Mutating an antibody Fv against a Chloroflexota DUF433 protein

The target was a DUF433 domain-containing protein from a Chloroflexota bacterium.

Target sequence: MSTRTTTIAPINYIEIVEEYGERVPYLAGTRLTVAEIGNMHVNQDSDVAWIVENFDVTGMTAAKVYAAISYYLDHQAELDDYLRRQSEAARAQATRSLTEEIARLKAKHNKPSV

Starting Fv, numbered sequentially along each chain: VH: QVQLQHSGGGLEQPGGSLRISCAASGFTVSSYQMSWVRQAPGKGLQWVSTIYPLLGTTHYADSVRGRFTVSRDTSKNMVYLQMNSLRVEDTALYYCVKEPGGLDFWGQGTLVTVSS VL: DIQMTQSPATLSVSPGETVTLSCRASQSVFSKLAWYRHKAGQAPMILVSGASRLASGAPARFSGSGYGTEFTLTITSLQSEDFAVYYCLQYVLDPLTFGQGTKVEVK

Structure prediction before any mutation:
């Protein structure tokens, strides 16, 4: 008579990194976020082979990319919101800086003269 | 407050070895990517190596691969760079740098000089 | 490897001027681009990360923009401490690569 034992078989390809007050999932041993990999595959139709080839870091494999995609799909709403917030912050910063520069140039041109 | 304190720099001969160190405070070194960056006299900045969080995966620039080893000691909150088979072109100011989000926090650097 | 090319190599300007520095990557780095100011005798200071996020402690006169392969750093109303060398860095792929630097010097 045999006794069956079950255990969890972990796949350790995702690391959570503290970044600017947020917990951000990364593909382990790289600087690529799960959100970026997931977005490339799910929303931009990049296949896994293309991602492996174009992000040629030490130890990048299809298995690791699929693990990131799996994690992304389980957390997609949160990770898509993260990417959107990063993109909006980038645009807001650029707009304010241009507005400040235009104001500076206008002040420079308005030297008292007459 | 994040602080990075360097030690261990100095003068060595070609073919020699030297270990430089970076003591961290205000954060746990094993929770972040930690990098070494160097600047040779009159040159720009050059990335040397990174140790990644959790599993401690290491990556190296081609110019140092096989000669340099980055490591950490989490109990002392230290990052090390072991430099073997030193060459004259390894002469530089070496910076310990905390990530993520680019190379955010830089130590003041330690000078390594390799000459006959 | 991702090559980073900065322009111009040298920029001669007067205090109070506004300047724009350029950085071009040989392939997409998305928004994983940082800018540094490096004054002689000091450690490099991060100014911008994520192409456009002003770093904590960086002066508000600095702003970055760009996505993909083309990036700019704008410095409004240059101060005396801004006469230095500026580097861009891609941090998407190892090896991390810096641009060759832009020297901003007093005219």
């Amino acid at each position: 008579m045999s006794t069956r034992t079950t255990t969890i078989a972990p796949i350790n390809y995702i690391e959570i990194v503290e970044e600017y007050g947020e917990r951000v999932p990364y593909l382990a041993g790289t600087r690529l976020t799960v959100a970026e990999i997931g977005n490339m595959h799910v929303n931009q139709d990049s296949d896994v082979a293309w991602i492996v080839e174009n992000f040629d870091v030490t130890g990048m494999t299809a298995a690791k990319v699929y693990a990131a995609i799996s994690y992304y799909l389980d957390h997609q709403a949160e990770l898509d919101d993260y990417l959107r917030r990063q993109s909006e912050a980038a645009r807001a910063q650029a707009t304010r800086s241009l507005t400040e520069e235009i104001a500076r140039l206008k002040a420079k041109h308005n030297k008292p003269s007459v | 407050q994040v602080q990075l304190q360097h030690s261990g720099g100095g003068l060595e001969q070609p073919g020699g070895s030297l270990r430089i160190s970076c003591a961290a405070s205000g954060f746990t070194v094993s929770s972040y990517q930690m990098s070494w960056v160097r600047q040779a006299p009159g040159k720009g900045l050059q990335w040397v190596s990174t140790i990644y969080p959790l599993l401690g995966t290491t990556h190296y620039a081609d110019s140092v691969r096989g000669r340099f080893t980055v490591s950490r000691d989490t109990s002392k909150n230290m990052v090390y760079l072991q430099m073997n088979s030193l060459r004259v072109e390894d002469t530089a100011l070496y910076y310990c740098v905390k990530e993520p989000g680019g190379l955010d926090f830089w130590g003041q650097g330690t000078l390594v000089t390799v000459s006959s | 490897d991702i090559q980073m090319t900065q322009s111009p190599a040298t920029l001669s300007v007067s205090p109070g001027e506004t300047v724009t520095l350029s950085c071009r990557a040989s392939q997409s780095v998305f928004s994983k681009l940082a800018w540094y100011r490096h004054k002689a005798g000091q450690a490099p200071m991060i100014l911008v990360s994520g192409a456009s996020r002003l770093a904590s402690g960086a002066p508000a006169r600095f702003s970055g923009s760009g996505y993909g392969t083309e990036f700019t750093l704008t410095i409004t109303s240059l101060q005396s401490e801004d006469f230095a060398v500026y580097y861009c860095l891609q941090y998407v792929l190892d090896p991390l690569t810096f641009g060759q630097g832009t020297k901003v010097e007093v005219k």

All structures and binding effects described here came from computation rather than measurement.

The first variant carried light-chain L96E, replacing a CDR-L3 leucine that lay against target R31. With L96E in place, predicted binding stayed level, and the starting design remained the reference. The glutamate kept the packing and added a salt bridge to R31, but heavy-chain D104 lost its hydrogen bond to target Y20, so gain and loss may have cancelled.

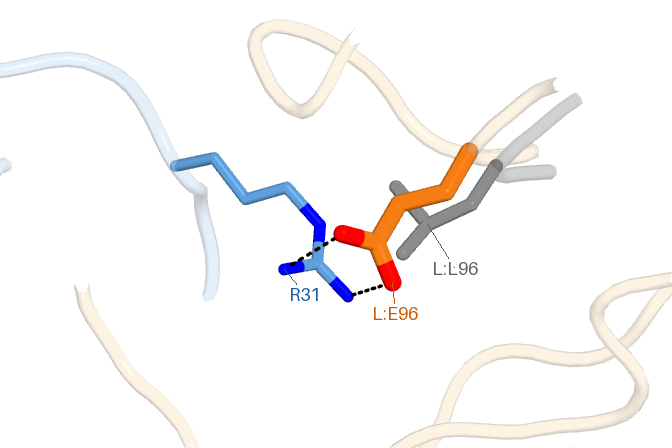
Light-chain L96E beside target R31, with the old side chain in gray, the new one in orange and target residues in blue. Each close-up shows one of several predicted models, with close polar atoms joined by dashes; the text goes by what most predictions agree on, which may be fewer bonds.

Heavy-chain Y52F removed the hydroxyl from a CDR-H2 tyrosine that rested on target G29, T30 and R31 and hydrogen-bonded to R31. This variant matched the reference in modelled binding and was not kept. Phenylalanine preserved the packing without the hydrogen bond, suggesting that the hydroxyl contributed little.

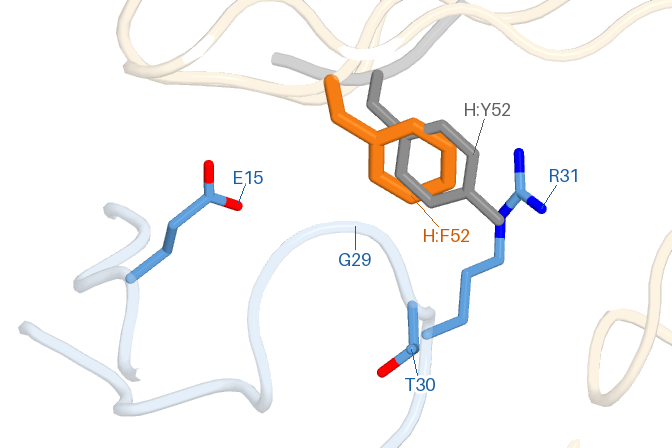
Heavy-chain Y52F with target E15, G29, T30 and R31.

Light-chain L96D put aspartate in place of the leucine beside target R31. The L96D variant lost predicted affinity and was discarded. Like glutamate, aspartate formed a salt bridge to R31 while the bond from heavy-chain D104 to target Y20 disappeared. Unlike glutamate, it no longer packed against the arginine, although light-chain Y91 now did. Position 96 probably needed enough length to lie along R31.

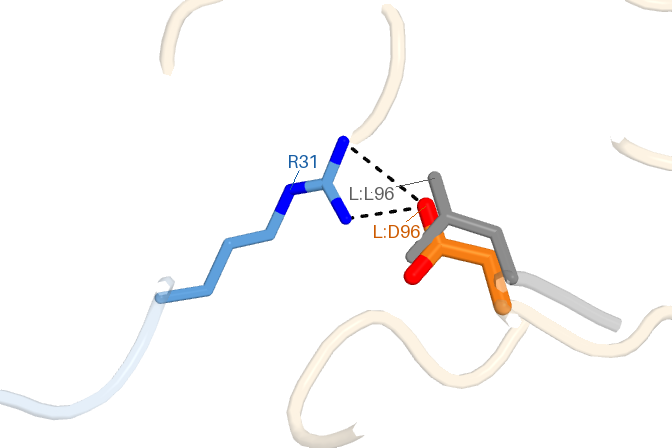
Light-chain L96D with target R31.

Heavy-chain L55N changed a CDR-H2 leucine that only grazed target N12 and E15. The computed verdict on L55N was unchanged binding, so leucine stayed. The asparagine made only faint contact with N12, as befits a peripheral position. A new hydrogen bond elsewhere, from light-chain S52 to the backbone of target A90, brought no evident benefit.

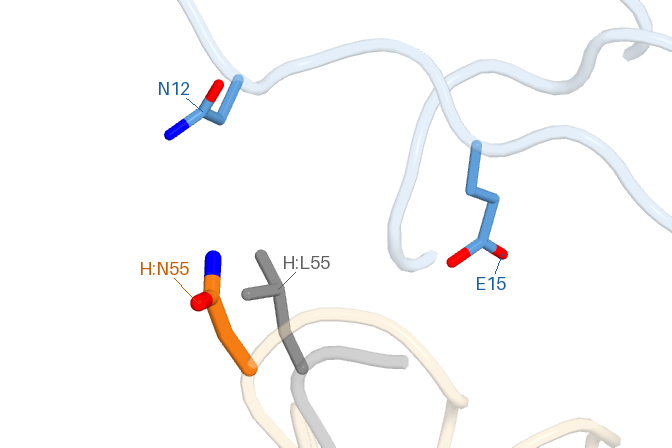
Heavy-chain L55N with target N12 and E15.

Light-chain L93M altered a CDR-L3 leucine nestled against target F55 and V57. According to the prediction, L93M made the binder no better or worse at holding the target, and it was set aside. The pose shifted, methionine met target N54 and F55, and heavy-chain L54 lost contact with target E15. The flexible hydrophobic side chain apparently traded one set of contacts for a comparable one.

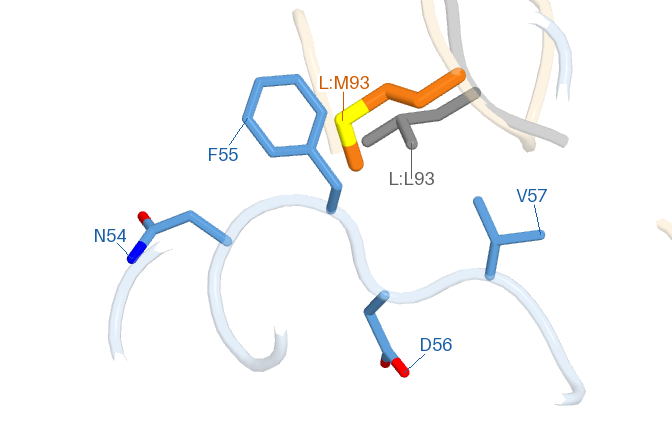
Light-chain L93M with target N54, F55, D56 and V57.

Heavy-chain L55K placed a positive charge where leucine had brushed target N12 and E15. Our model suggested that L55K did not affect recognition of the target, and the reference stood. The lysine hydrogen-bonded to the backbone of N12, but at the edge of an interface such a bond probably does little more than replace one to water.

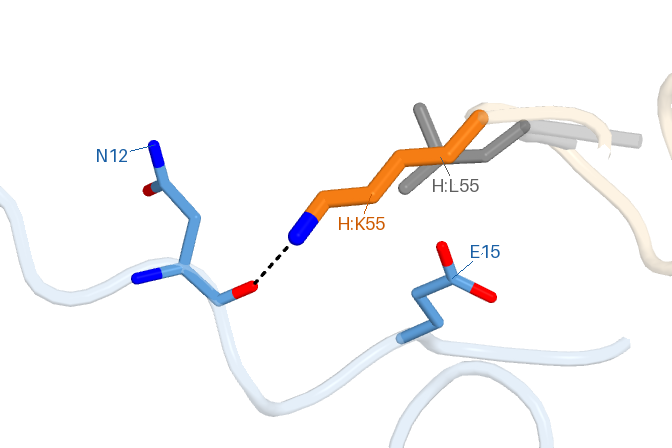
Heavy-chain L55K with target N12 and E15.

Light-chain F30D replaced a CDR-L1 phenylalanine that sat against target M40 and F55. With F30D in place, predicted binding fell sharply, and the mutation was rejected. The variant could not be placed reliably on the target, so its contacts were unknown. Aspartate would offer this hydrophobic patch little nonpolar surface, and burying its charge would be costly.

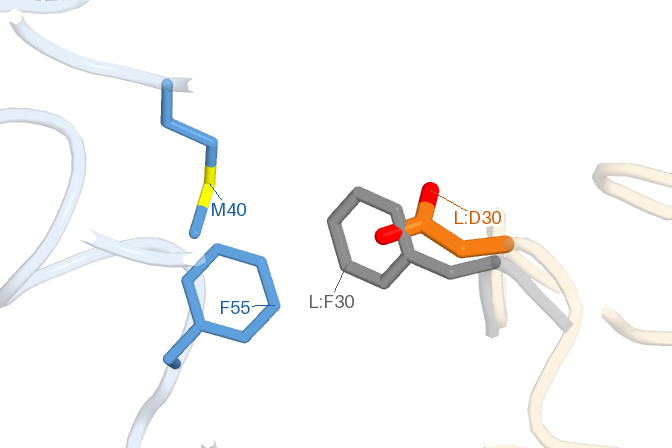
Light-chain F30D, with the variant laid onto the earlier design's pose, near target M40 and F55.

Light-chain F30L exchanged the same ring, next to target M40 and F55, for an aliphatic side chain. This variant outperformed the reference in modelled binding and became the new reference. Leucine retained both contacts, and light-chain V92 now also reached target F55. The patch seemed to need a hydrophobic partner, and the smaller leucine may have let CDR-L3 settle closer.

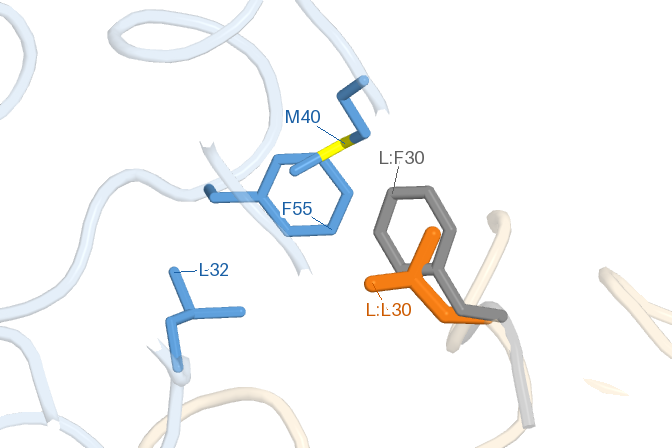
Light-chain F30L, with the old binder laid onto the new pose, near target L32, M40 and F55.

Heavy-chain P53G, made on this F30L background, removed a CDR-H2 proline that lightly touched target E15 and V17. The P53G variant kept its predicted affinity and was not adopted. Glycine remained only marginally in contact with E15, so neither the proline's rigidity nor its light contacts appeared important in this design.

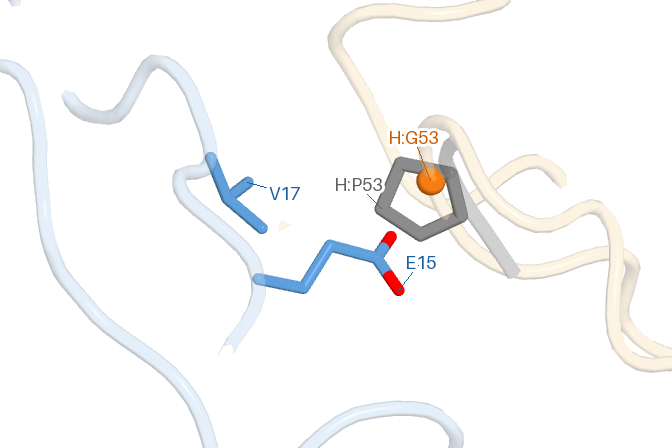
Heavy-chain P53G with target E15 and V17.

Light-chain D94S neutralized a CDR-L3 aspartate that formed a salt bridge with target R31. The computed verdict on D94S was reduced binding, and aspartate was retained. Serine hardly reached the arginine, and the missing charge pair was the likely cause.

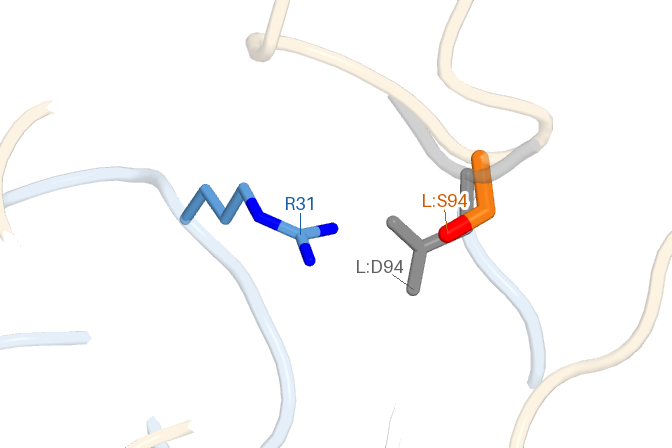
Light-chain D94S with target R31.

Heavy-chain T57A trimmed a CDR-H2 threonine that leaned on target G29. According to the prediction, T57A left the binder's hold on the target about the same, and it was not carried forward. Alanine only skimmed G29, which implied that this small contact was dispensable.

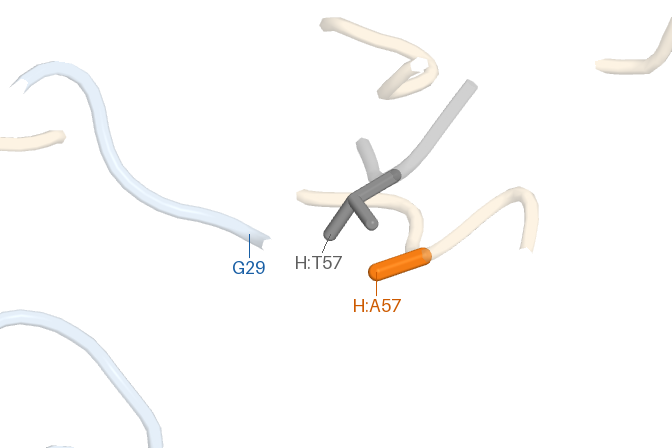
Heavy-chain T57A with target G29.

Light-chain S56Y enlarged a CDR-L2 serine that had no consistent contact with the target. Our model suggested that S56Y had no effect on recognition, so serine stayed. The tyrosine found no lasting partner either, and its added bulk presumably faced solvent.

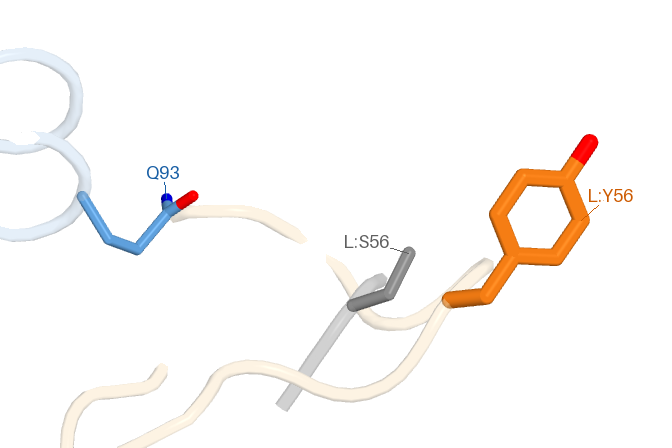
Light-chain S56Y with target Q93.

Heavy-chain Y32F took the hydroxyl from a CDR-H1 tyrosine lying against target E18. With Y32F in place, predicted binding held steady, and the reference was unchanged. Phenylalanine made only slight contact with E18, suggesting that little depended on this interaction.

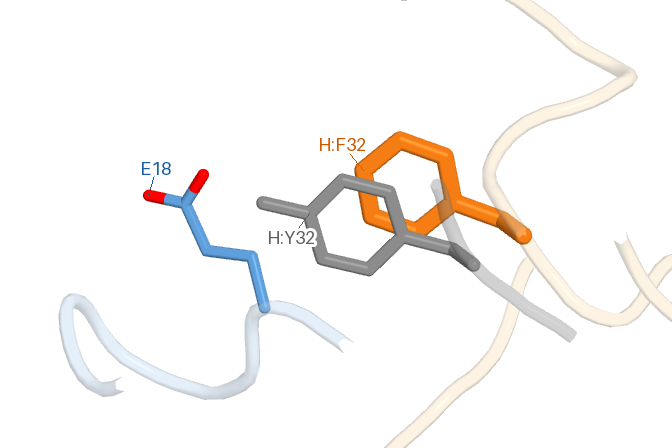
Heavy-chain Y32F with target E18.

Heavy-chain Q33F replaced a CDR-H1 glutamine in loose contact with target V17, Y26, T30 and R31. This variant surpassed the reference in modelled binding and took its place, now carrying both light-chain F30L and heavy-chain Q33F. The ring packed against Y26 and R31, probably filling space that glutamine had left open with a flat face suited to both tyrosine and arginine. Elsewhere, light-chain Y67 gained a hydrogen bond to target Q44, and heavy-chain Y52 lost its bond to R31.

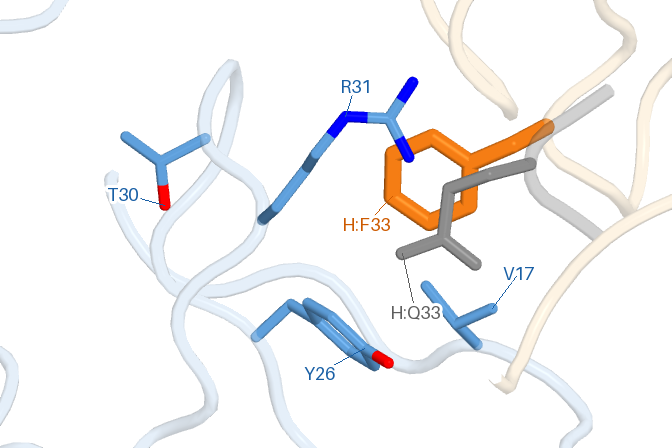
Heavy-chain Q33F with target V17, Y26, T30 and R31.

Light-chain D94S was then tested on the double mutant, where the aspartate still paired with target R31. The D94S variant again lost predicted affinity and was dropped. Serine made no persistent contact with the target, so the salt bridge appeared to matter even with heavy-chain F33 against the same arginine.

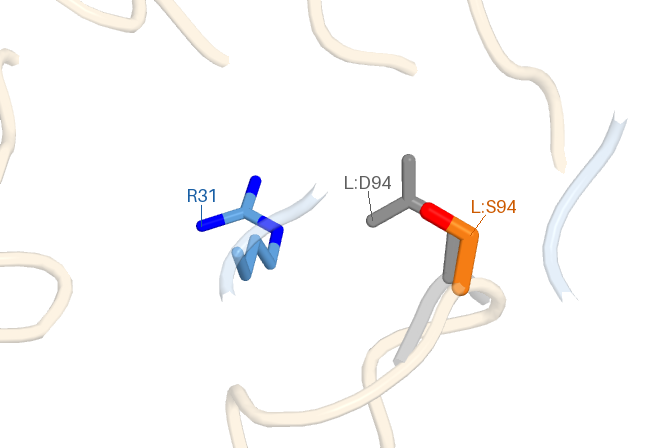
Light-chain D94S on the double mutant, with target R31.

Heavy-chain F33V shrank the side chain that lay against target Y26 and R31. The computed verdict on F33V was reduced binding, and phenylalanine stayed. Valine lost Y26 and scarcely met R31, while heavy-chain P53 came away from target V17. Hydrogen bonds to R31 from heavy-chain S35 and Y52, and packing from light-chain Y91, did not compensate. Taken with the glutamine result, this suggested that the site rewarded a large ring more than hydrophobicity alone.

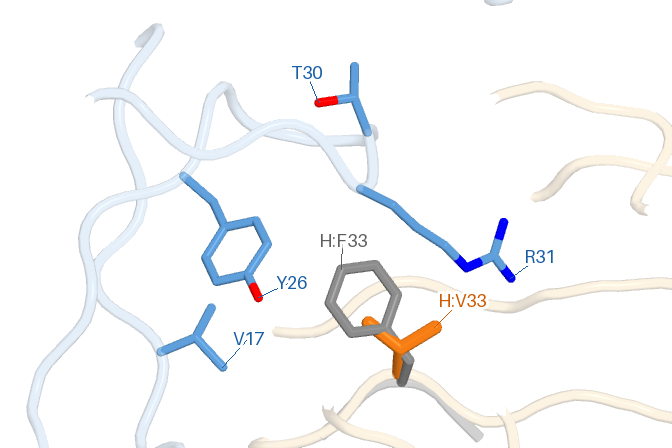
Heavy-chain F33V with target V17, Y26, T30 and R31.

Light-chain D94R reversed the charge of the aspartate paired with target R31. According to the prediction, D94R made the binder far worse at holding the target, and it was rejected. No dependable pose emerged. Serine had merely removed an attraction, whereas a bulky arginine would be expected to repel R31 as well.

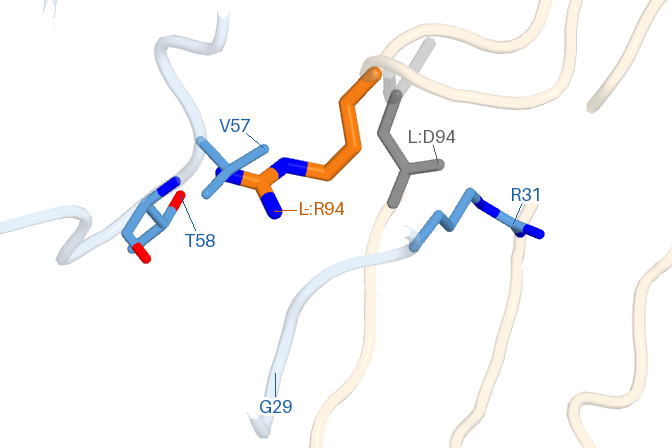
Light-chain D94R, with the variant laid onto the earlier design's pose, near target G29, R31, V57 and T58.

Heavy-chain H59Y changed a CDR-H2 histidine that sat just within reach of target G29 and T58. Our model suggested that H59Y neither helped nor hindered recognition, and histidine was kept. Tyrosine hydrogen-bonded to the backbone of G29, but, as with lysine at heavy-chain position 55, an extra backbone bond brought no clear advantage.

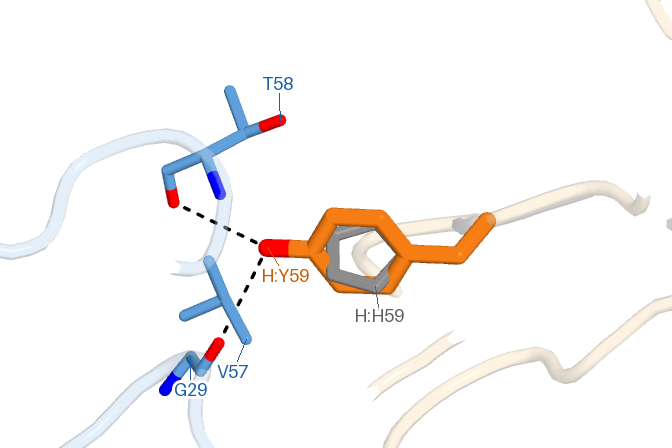
Heavy-chain H59Y with target G29, V57 and T58.

The best design overall carried light-chain F30L and heavy-chain Q33F. It was predicted to bind far better than the starting Fv, although confidence in its modelled interface was only moderate.

Final Fv: VH: QVQLQHSGGGLEQPGGSLRISCAASGFTVSSYFMSWVRQAPGKGLQWVSTIYPLLGTTHYADSVRGRFTVSRDTSKNMVYLQMNSLRVEDTALYYCVKEPGGLDFWGQGTLVTVSS VL: DIQMTQSPATLSVSPGETVTLSCRASQSVLSKLAWYRHKAGQAPMILVSGASRLASGAPARFSGSGYGTEFTLTITSLQSEDFAVYYCLQYVLDPLTFGQGTKVEVK

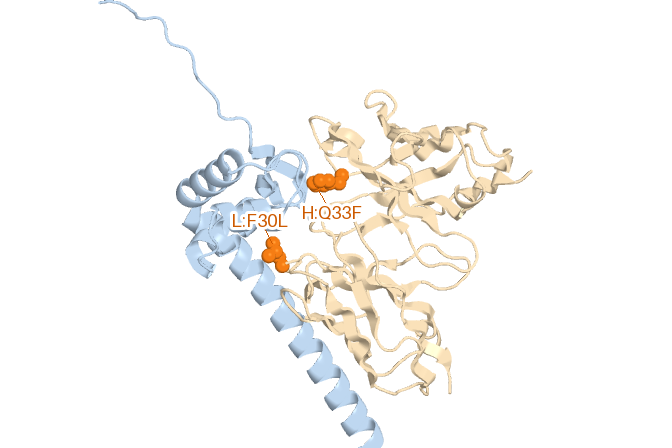
The whole final complex, with the target in pale blue, the binder in pale orange and the side chains that differ from the start as orange spheres.

The predictions favored a binder that surrounded target R31 with both negative charge and close packing. Light-chain D94 and heavy-chain E99 supplied salt bridges, though only the former was tested. Heavy-chain position 33 did best with an aromatic ring spanning target R31 and Y26, and light-chain position 96 with a side chain long enough to lie along the arginine, either leucine or glutamate.

The predictions also favored hydrophobic cover for target M40 and F55, with leucine preferred to phenylalanine at light-chain position 30, and leucine or methionine at light-chain position 93 beside F55. The salt bridge from light-chain K32 to target E36 and the hydrogen bonds from CDR-H3 and light-chain R53 to target Y20 were part of the final model, but these residues were never mutated.

The changes to avoid, on these predictions, were aspartate at light-chain position 30 or 96, loss or especially reversal of the charge at light-chain position 94, and a small side chain at heavy-chain position 33. The mutations tried at heavy-chain positions 32, 52, 53, 55, 57 and 59 and at light-chain position 56 made little computed difference, even when they added a hydrogen bond.